A lone cysteine stands out among the arginines, histidines and acidic residues that line a helical face of the hemerythrin-like domain-containing protein from Rhodocyclaceae bacterium. This protein was the target for a minibinder of 87 residues.

Target sequence: MPTDAPAPPDSPSETGADGAARHQLTRHFERVAQALLRMSAQILSVCPELRDEHGCHCRRHHNPRCASRLVETLAEVVRTCERHLEHEQALLRANGLHTLQPGLWWQHLRDHADFMCHLHRIADAVEHVPTPQSMAEVLALFDQFWLEHCHARHPADLEVVRGR

Starting binder sequence: MKYEIEEVEDELIEEIEDIRAFAIRDVESKKTLYFYADENGEEILDYESLIFSIFHFQRKYFGKTEEEAKEIAEEVLKEALKRIKER

Predicted starting complex, target first:
Amino acid sequence: MPTDAPAPPDSPSETGADGAARHQLTRHFERVAQALLRMSAQILSVCPELRDEHGCHCRRHHNPRCASRLVETLAEVVRTCERHLEHEQALLRANGLHTLQPGLWWQHLRDHADFMCHLHRIADAVEHVPTPQSMAEVLALFDQFWLEHCHARHPADLEVVRGR
Amino acid sequence: MKYEIEEVEDELIEEIEDIRAFAIRDVESKKTLYFYADENGEEILDYESLIFSIFHFQRKYFGKTEEEAKEIAEEVLKEALKRIKER
């Protein structure tokens, strides 16, 4: 059976404003996952040597355009993350997570705040001493956030708001 | 700390009727928070999470003491409340 089928007959309360908010939350989680992939690709497109297991050779080449592009790319990454995570918090609240499961709600806020704090530290370090290793740290941060927050928690959030 | 507060368009939340979206930007760190208020500008819809986010950032990013971070978060909240009441 297609997963986009209407809810079973014994769940008619899934329509209207509540159903729209829940649908928006599902789409948002998909957008966050896609945004992490897109930002990872942006970082890799700026510095191809980030994939080299022996590290970046930019120091030998002294390429100032690489450093400038890294700073600019990371600034855009920070803004994108800020917007998506604040929007996620608004959608979780609109779906009632803050009252249904306050513990999960506060854990989301802490996860987002810790992630953004870490990301801002990397961005500040890049502005002072731009290195490809700092961009690799962002990629590792994204992988960790995907596994520990998005993959681990988002399905539980959906179960809470679906089951009410 | 210097903060810029402005009303913004938030197309990602447009289905939630009767809310206004705002951004607070910390000028030094460029950290931006988004928050929502009711259409009349009388209250911030989730000011507890806003206070927490400000407090957490002051503690973790700027290394402020607990007392300093609390004072800053309260000051920023006061400015946010003032801004959303302006028409």

All structures and outcomes were computed rather than measured, so each verdict on binding is a prediction resting on the score of a modelled interface. Every substitution was made in the binder, and each design was built from, and compared with, the best design so far.

## Design 1: Y34F/S49A

The first design combined Y34F, in the binder's third strand, with S49A, in its second helix. The starting binder could not be placed reliably on the target, so neither original residue had assignable contacts. The pair gave a predicted gain and was carried forward.

In the pose that emerged, F34 lay against target E82, R83 and E86, and A49 against target L109. Each substitution removed a hydroxyl group, which plausibly made it cheaper to bury these positions against a leucine and the aliphatic stems of charged side chains. Their separate shares could not be determined.

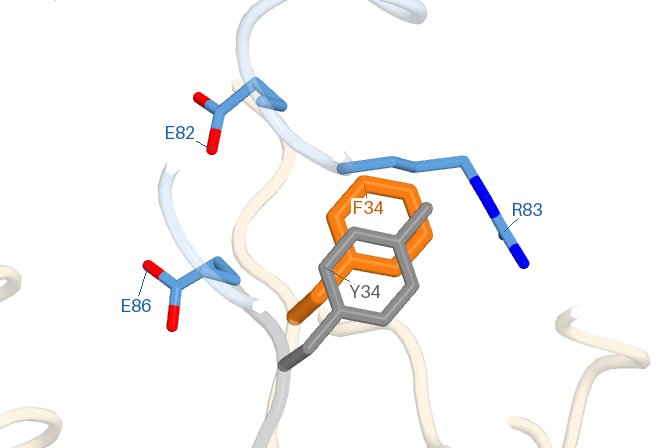
Y34F beside target E82, R83 and E86, with the old side chain in gray, the new one in orange and the target's residues in blue. Here and below, any dashes link polar atoms that lie close in one sampled model; the text counts only contacts that most of the models share.

## Design 2: L45M/Y61A

L45M altered a loop residue that made a backbone hydrogen bond with target R93, and Y61A removed a second-helix ring that rested on target C117, H120 and R121. The design was far inferior by the score and was set aside. It had no dependable binding pose. Alanine probably left the patch around the target's cysteine uncovered, although the methionine may also have contributed.

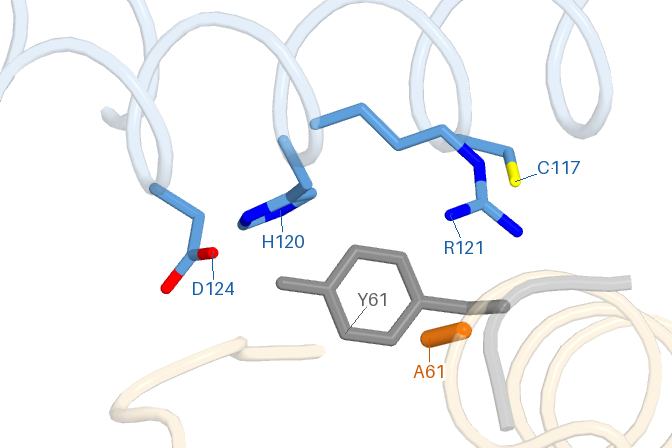
Y61A, overlaid on the earlier design's pose, with target C117, H120, R121 and D124.

## Design 3: L33A/D46N

Before the substitutions L33A/D46N, the binder's strand residue L33 only grazed target E82, whereas its loop residue D46 lay against target R93 and W105 and formed a salt bridge with the arginine. A large predicted loss followed, and the binder's placement became uncertain. Asparagine is about the size of aspartate but uncharged, so loss of the ion pair is one explanation. Shortening L33 could also have loosened the binder's own fold.

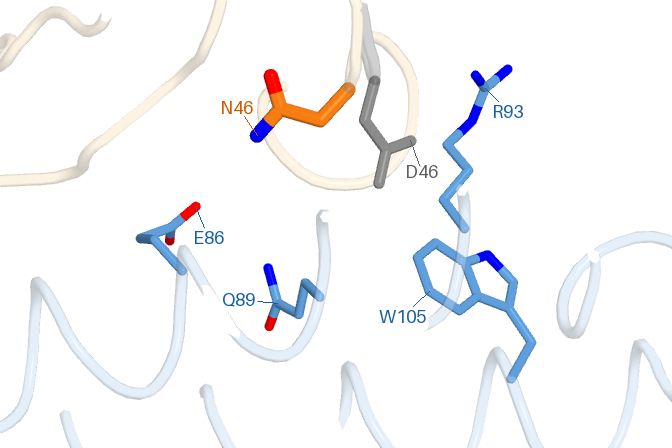
D46N, superimposed on the earlier pose, near target E86, Q89, R93 and W105.

## Design 4: K31E/T32Y/D46W/F57H

This design introduced K31E/T32Y in the third strand, D46W in the loop and F57H in the second helix. Binder K31 and F57 had both leaned on target H120, with F57 also reaching C117. Binder T32 had brushed target E82 and H120, and D46 had met target R93 and W105.

The modelled interaction became much weaker, with no reliable pose to inspect. A charge reversal, the loss of a salt bridge and a more polar ring at position 57 were all plausible causes, but none was isolated.

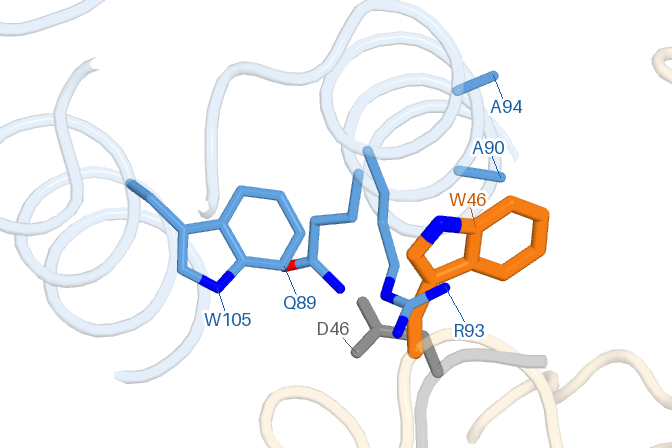
D46W, placed on the earlier pose, among target Q89, A90, R93, A94 and W105.

## Design 5: F34K

The single substitution F34K replaced the ring that lay across target E82, R83 and E86. It was predicted to be very harmful, and the complex was no longer well defined. Although two nearby glutamates might seem to invite a lysine, the target's R83 would oppose its charge. The position probably depended on a flat, nonpolar surface covering the stems of all three side chains.

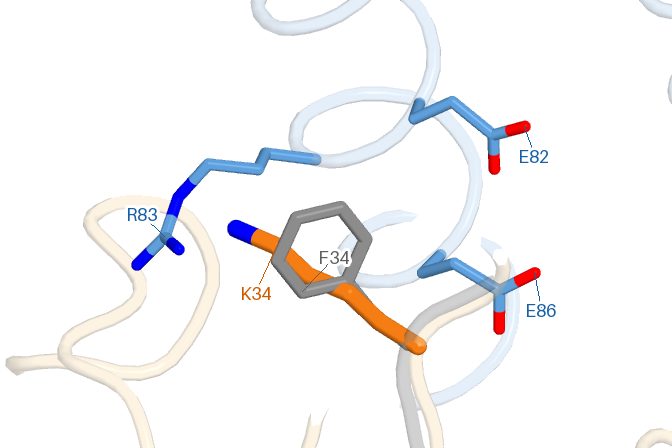
F34K, overlaid on the earlier pose, with target E82, R83 and E86.

## Design 6: V8A/A49P

V8A shortened a loop residue in marginal contact with target R83, while A49P changed the helical residue that touched target L109. Together they were expected to hurt considerably, and no trustworthy pose remained. Proline lacks the amide hydrogen used in helical hydrogen bonding and restricts the backbone, so distortion of the second helix is a reasonable inference. An effect of V8A could not be excluded.

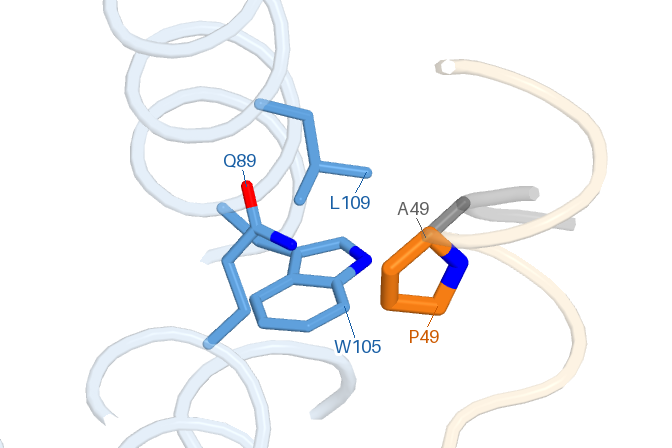
A49P near target Q89, W105 and L109.

## Design 7: E15T/T32Y/H56W/K60A

The substitutions E15T/T32Y/H56W/K60A spanned the interface. In the binder's first helix, E15 had touched target Q24 and formed salt bridges with R27 and R31, while the strand residue T32 had skimmed target E82 and H120. In the second helix, H56 had rested on target A113 and D114, hydrogen bonding to the latter, and K60 had made a backbone hydrogen bond with target R121.

The design was inferior by the score and could not be positioned with confidence. Threonine cannot replace a carboxylate held between two arginines, and tryptophan may have been too bulky at position 56, though neither effect was tested alone.

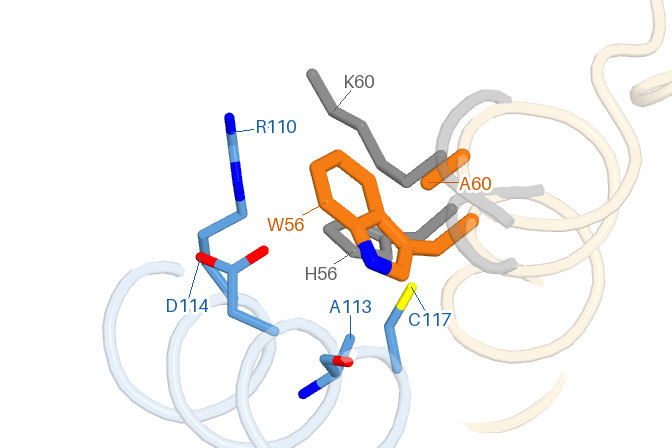
H56W and K60A with target R110, A113, D114 and C117.

## Design 8: E9R/K60Q

Both residues replaced in E9R/K60Q had made backbone hydrogen bonds, the loop residue E9 with target R83 and K60 with target R121. The predicted loss was large, and the binding mode was unresolved. Backbone bonds can survive a change of side chain, so these contacts alone did not explain the result. Placing an arginine near the target's R83 may have introduced repulsion.

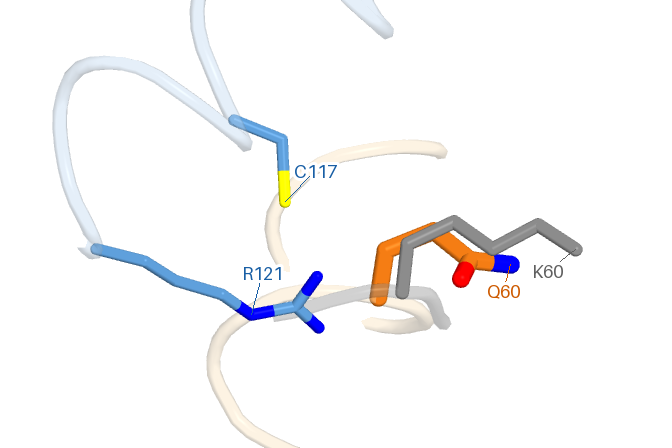
K60Q beside target C117 and R121.

## Design 9: L12N/E15Y/K31Q/L45Q

L12N/E15Y changed the first helix, where L12 had lain against target R83 and H84, and E15 had engaged target Q24, R27 and R31. The accompanying K31Q/L45Q affected residues that contacted target H120 and R93, respectively. The modelled interaction weakened sharply, leaving no credible pose. The first helix had lost both a hydrophobic contact and an acidic partner for two arginines, which may account for part of the decline.

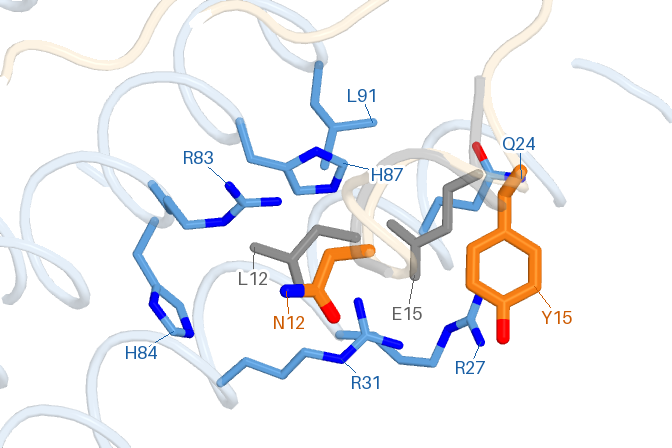
E15Y and L12N, superimposed on the earlier pose, with target residues including R27, R31, R83 and H84.

## Design 10: F57Y

F57Y added one hydroxyl group to the second-helix ring that sat against target C117 and H120. This was predicted to be strongly harmful, and new contacts could not be assigned. The tip of the ring probably occupied a space with either no room for an oxygen atom or no hydrogen-bonding partner to repay its removal from water.

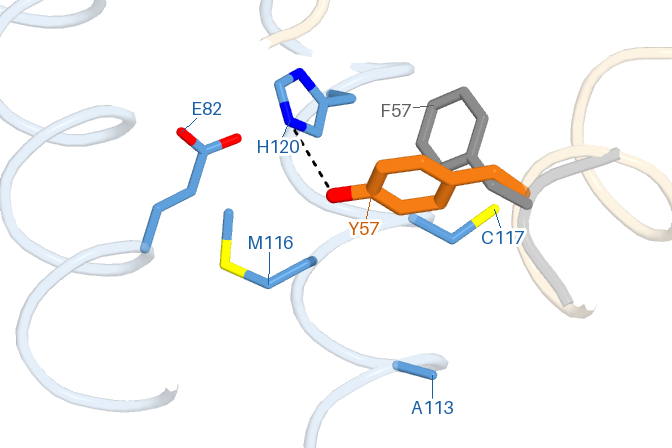
F57Y among target E82, A113, M116, C117 and H120.

## Design 11: H56E

H56E replaced the histidine that rested on target A113 and D114 and hydrogen bonded to the aspartate. The substitution was expected to hurt, and it left the pose uncertain. The likely reason was electrostatic, since a hydrogen-bonding partner of target D114 had become a neighbouring negative charge.

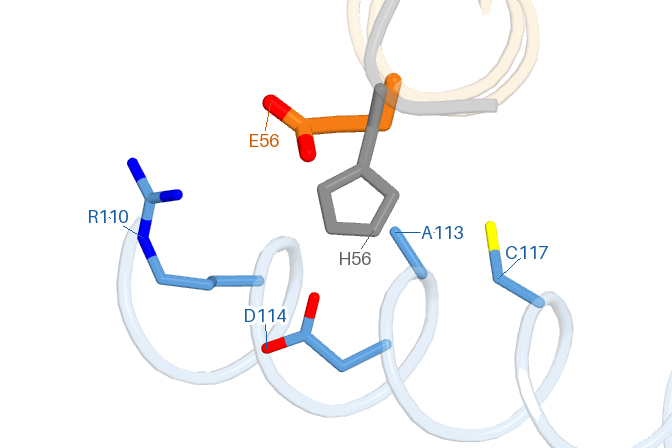
H56E with target R110, A113, D114 and C117.

## Design 12: D10S/K31Q/L33M/F34V

D10S removed a loop carboxylate paired with target R83. In the third strand, K31Q/L33M/F34V changed the residues that respectively leaned on target H120, grazed E82, and covered E82, R83 and E86. The result was a predicted loss, without a well-defined complex, and design 1 remained the best design so far. Valine is nonpolar but may have been too short to stand in for the ring, and the missing salt bridge could have added to the cost.

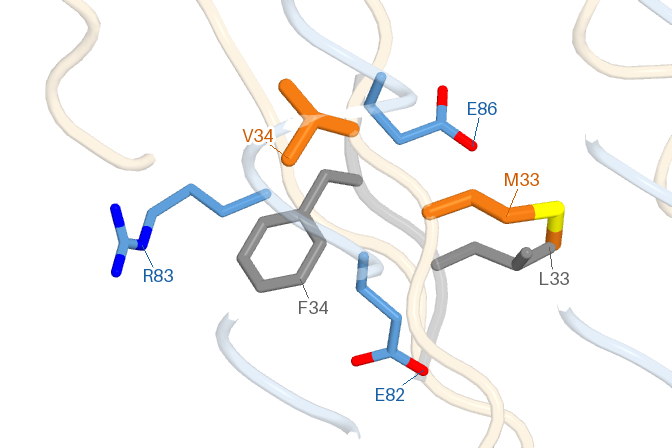
F34V and L33M beside target E82, R83 and E86.

## Design 13: A23W

A23W placed a large ring in the second strand, where alanine had made no consistent contact with the target. The design was far superior by the score and became the best design so far.

W23 lay against target R79, E82 and R83, adjoining the surface covered by binder F34. Elsewhere, binder L12 gained contact with target R31, and binder Y36 gained a hydrogen bond to target H87. The indole probably filled unused space over the long charged side chains and may have helped neighbouring parts of the binder to settle.

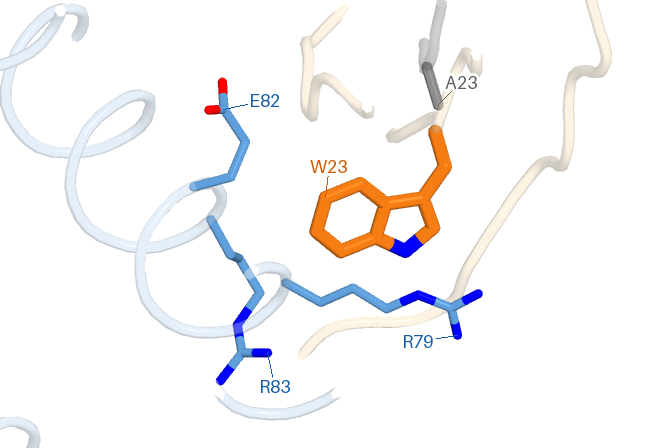
A23W with target R79, E82 and R83.

## Design 14: F57Y/L81K

With W23 in place, F57Y was combined with L81K. Binder F57 still sat against target C117 and H120, whereas L81, in the third helix, had no persistent target contact. The modelled interaction became far weaker, and the binder could not be placed reliably. This agreed with the effect of F57Y alone, although the lysine might also have disturbed the binder's internal packing.

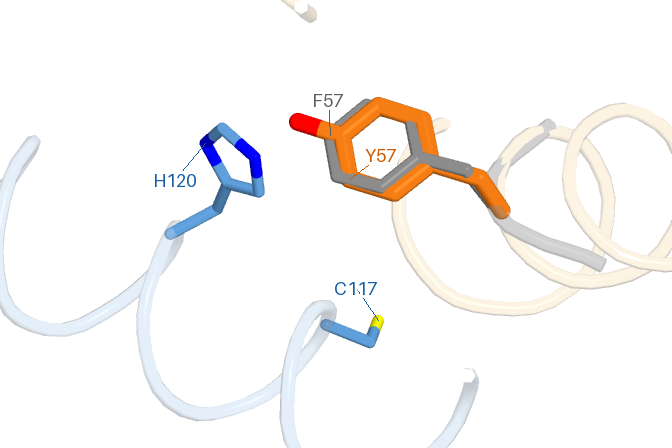
F57Y beside target C117 and H120.

## Design 15: L45V/H56E/K60R/Y61L

L45V changed a loop residue that by now had no stable target contact, and H56E/K60R/Y61L altered one face of the second helix. There, H56 had touched target A113 and hydrogen bonded to D114, and K60 had made its backbone bond with target R121. Binder Y61 had rested on target C117 and R121 while hydrogen bonding to D124. The combination was predicted to be helpful, and all four substitutions were retained.

V45 made a backbone hydrogen bond with target R93, and L61 covered target C117 and H120. E56 touched target A113 but lay close to the like charge of D114. R60 lay along target D114 and C117 and formed a salt bridge with the aspartate, despite approaching target R121. Binder I16 also gained contact with target A90, and K31 an ion pair with target D124. In exchange, binder D10 lost its packing against target R83, as did W23 against target R79 and E82.

Because H56E alone had been a predicted loss, its cost may have been offset here, perhaps by the new arginine beside target D114. No single substitution could be credited.

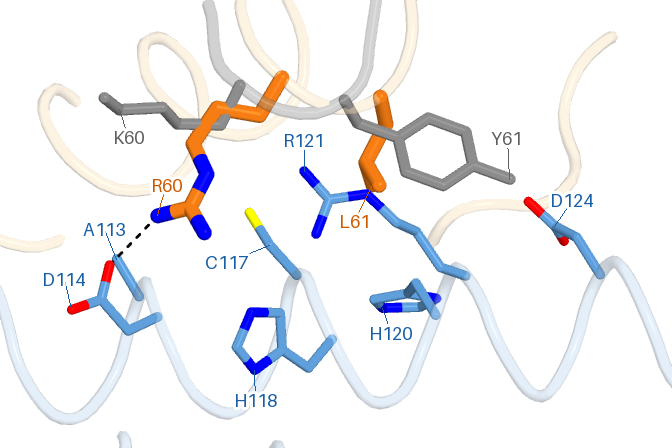
Y61L and K60R with target residues including D114, C117, H120, R121 and D124.

## Design 16: I16L/V76A

I16L changed a loop residue lying against target H87, A90 and L91, and V76A shortened a third-helix residue with no regular target contact. The modelled interaction grew stronger, and both substitutions were carried forward. L16 touched target H87 and L91 but not A90, while A76 still made no lasting contact. The contacts did not explain the gain, though leucine's different branching may have fitted this surface more comfortably.

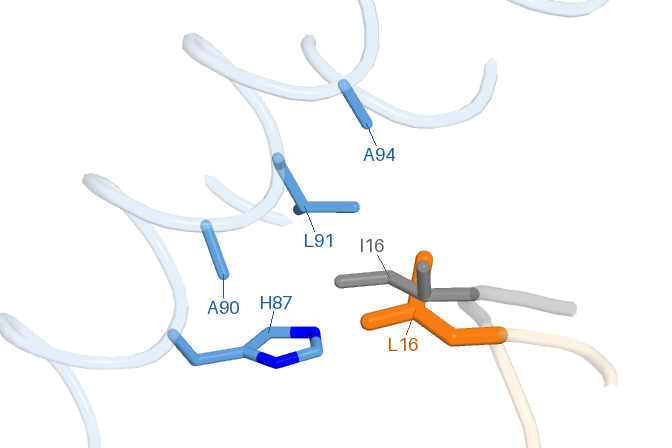
I16L near target H87, A90, L91 and A94.

## Design 17: Y36N/F57V

Y36N/F57V replaced two aromatic residues. In the third strand, Y36 had hydrogen bonded to target R83 and H87 and lain against both, as well as E86 and A90. Binder F57 had covered target M116, C117 and H120. A large predicted loss resulted, with no dependable pose, and the pair was discarded. The shorter side chains probably could not span the surfaces occupied by the rings, although their individual costs remained unknown.

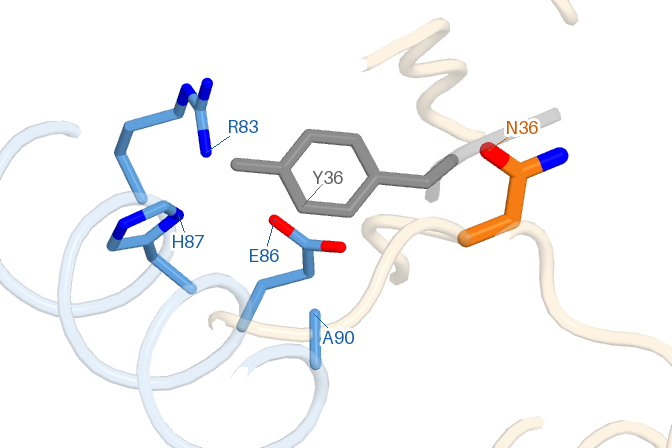
Y36N, overlaid on the earlier pose, with target R83, E86, H87 and A90.

## Design 18: L33I/E48D

L33I changed the branching of a strand residue that touched target E82, and E48D shortened a second-helix side chain that formed a salt bridge with target R93. The design was far inferior by the score and was not kept.

D48 preserved the salt bridge, but I33 only grazed target E82. Binder W23 regained contact with target E82, while three other interactions disappeared: the E15 salt bridge to target R27, the L16 contact with target L91 and the Y36 hydrogen bond to target R83. These scattered losses suggested that two conservative substitutions had shifted how the whole binder sat.

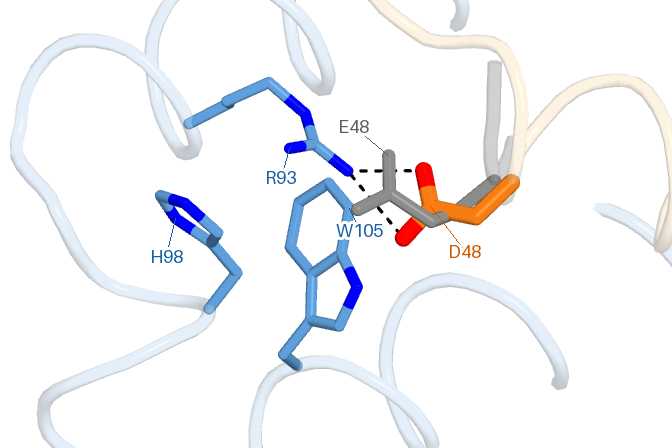
E48D with target R93, H98 and W105.

## The resulting binder and the target's preferences

Design 16 was the best overall. It carried I16L/A23W/Y34F/L45V/S49A/H56E/K60R/Y61L/V76A, had a confidently modelled interface and was far superior to the starting binder by the score.

Final binder sequence: MKYEIEEVEDELIEELEDIRAFWIRDVESKKTLFFYADENGEEIVDYEALIFSIFEFQRRLFGKTEEEAKEIAEEALKEALKRIKER

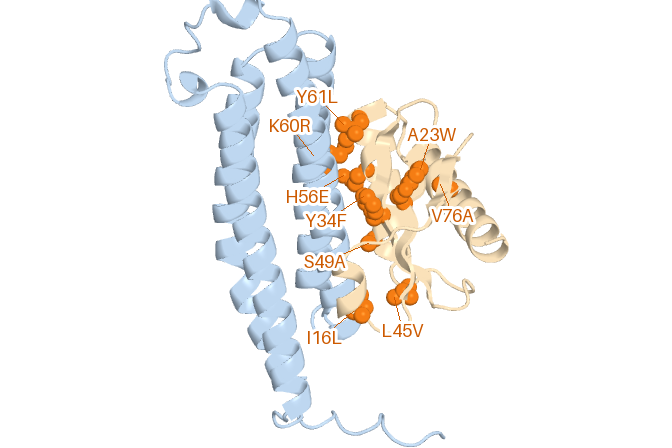
The whole final complex, with the target in pale blue, the binder in pale orange and the side chains that differ from the start as orange spheres.

The predictions favoured nonpolar side chains laid over the target's largely charged helices. Around target E82, R83, E86 and H87, this meant phenylalanine at binder position 34 and a hydrogen-bonding tyrosine at 36, with leucines at 12 and 16 nearby. Tryptophan at 23 gave a large predicted gain, although its contacts later receded. On the binder's second helix, F52 covered target W106, L109, R110 and A113 but was never varied, while F57 and L61 covered target C117 and H120.

Complementary charges surrounded these contacts. Acidic binder residues at 10, 15 and 48 paired with target R83, with R27 and R31, and with R93, respectively, and basic residues at 31 and 60 paired with target D124 and D114.

The predictions argued most directly against lysine at binder position 34, a hydroxyl on the ring at 57 and glutamate at 56 introduced alone. Less directly, they disfavoured proline at 49, removal of the acids at 10, 15 or 46, and small side chains at 36, 57 or 61.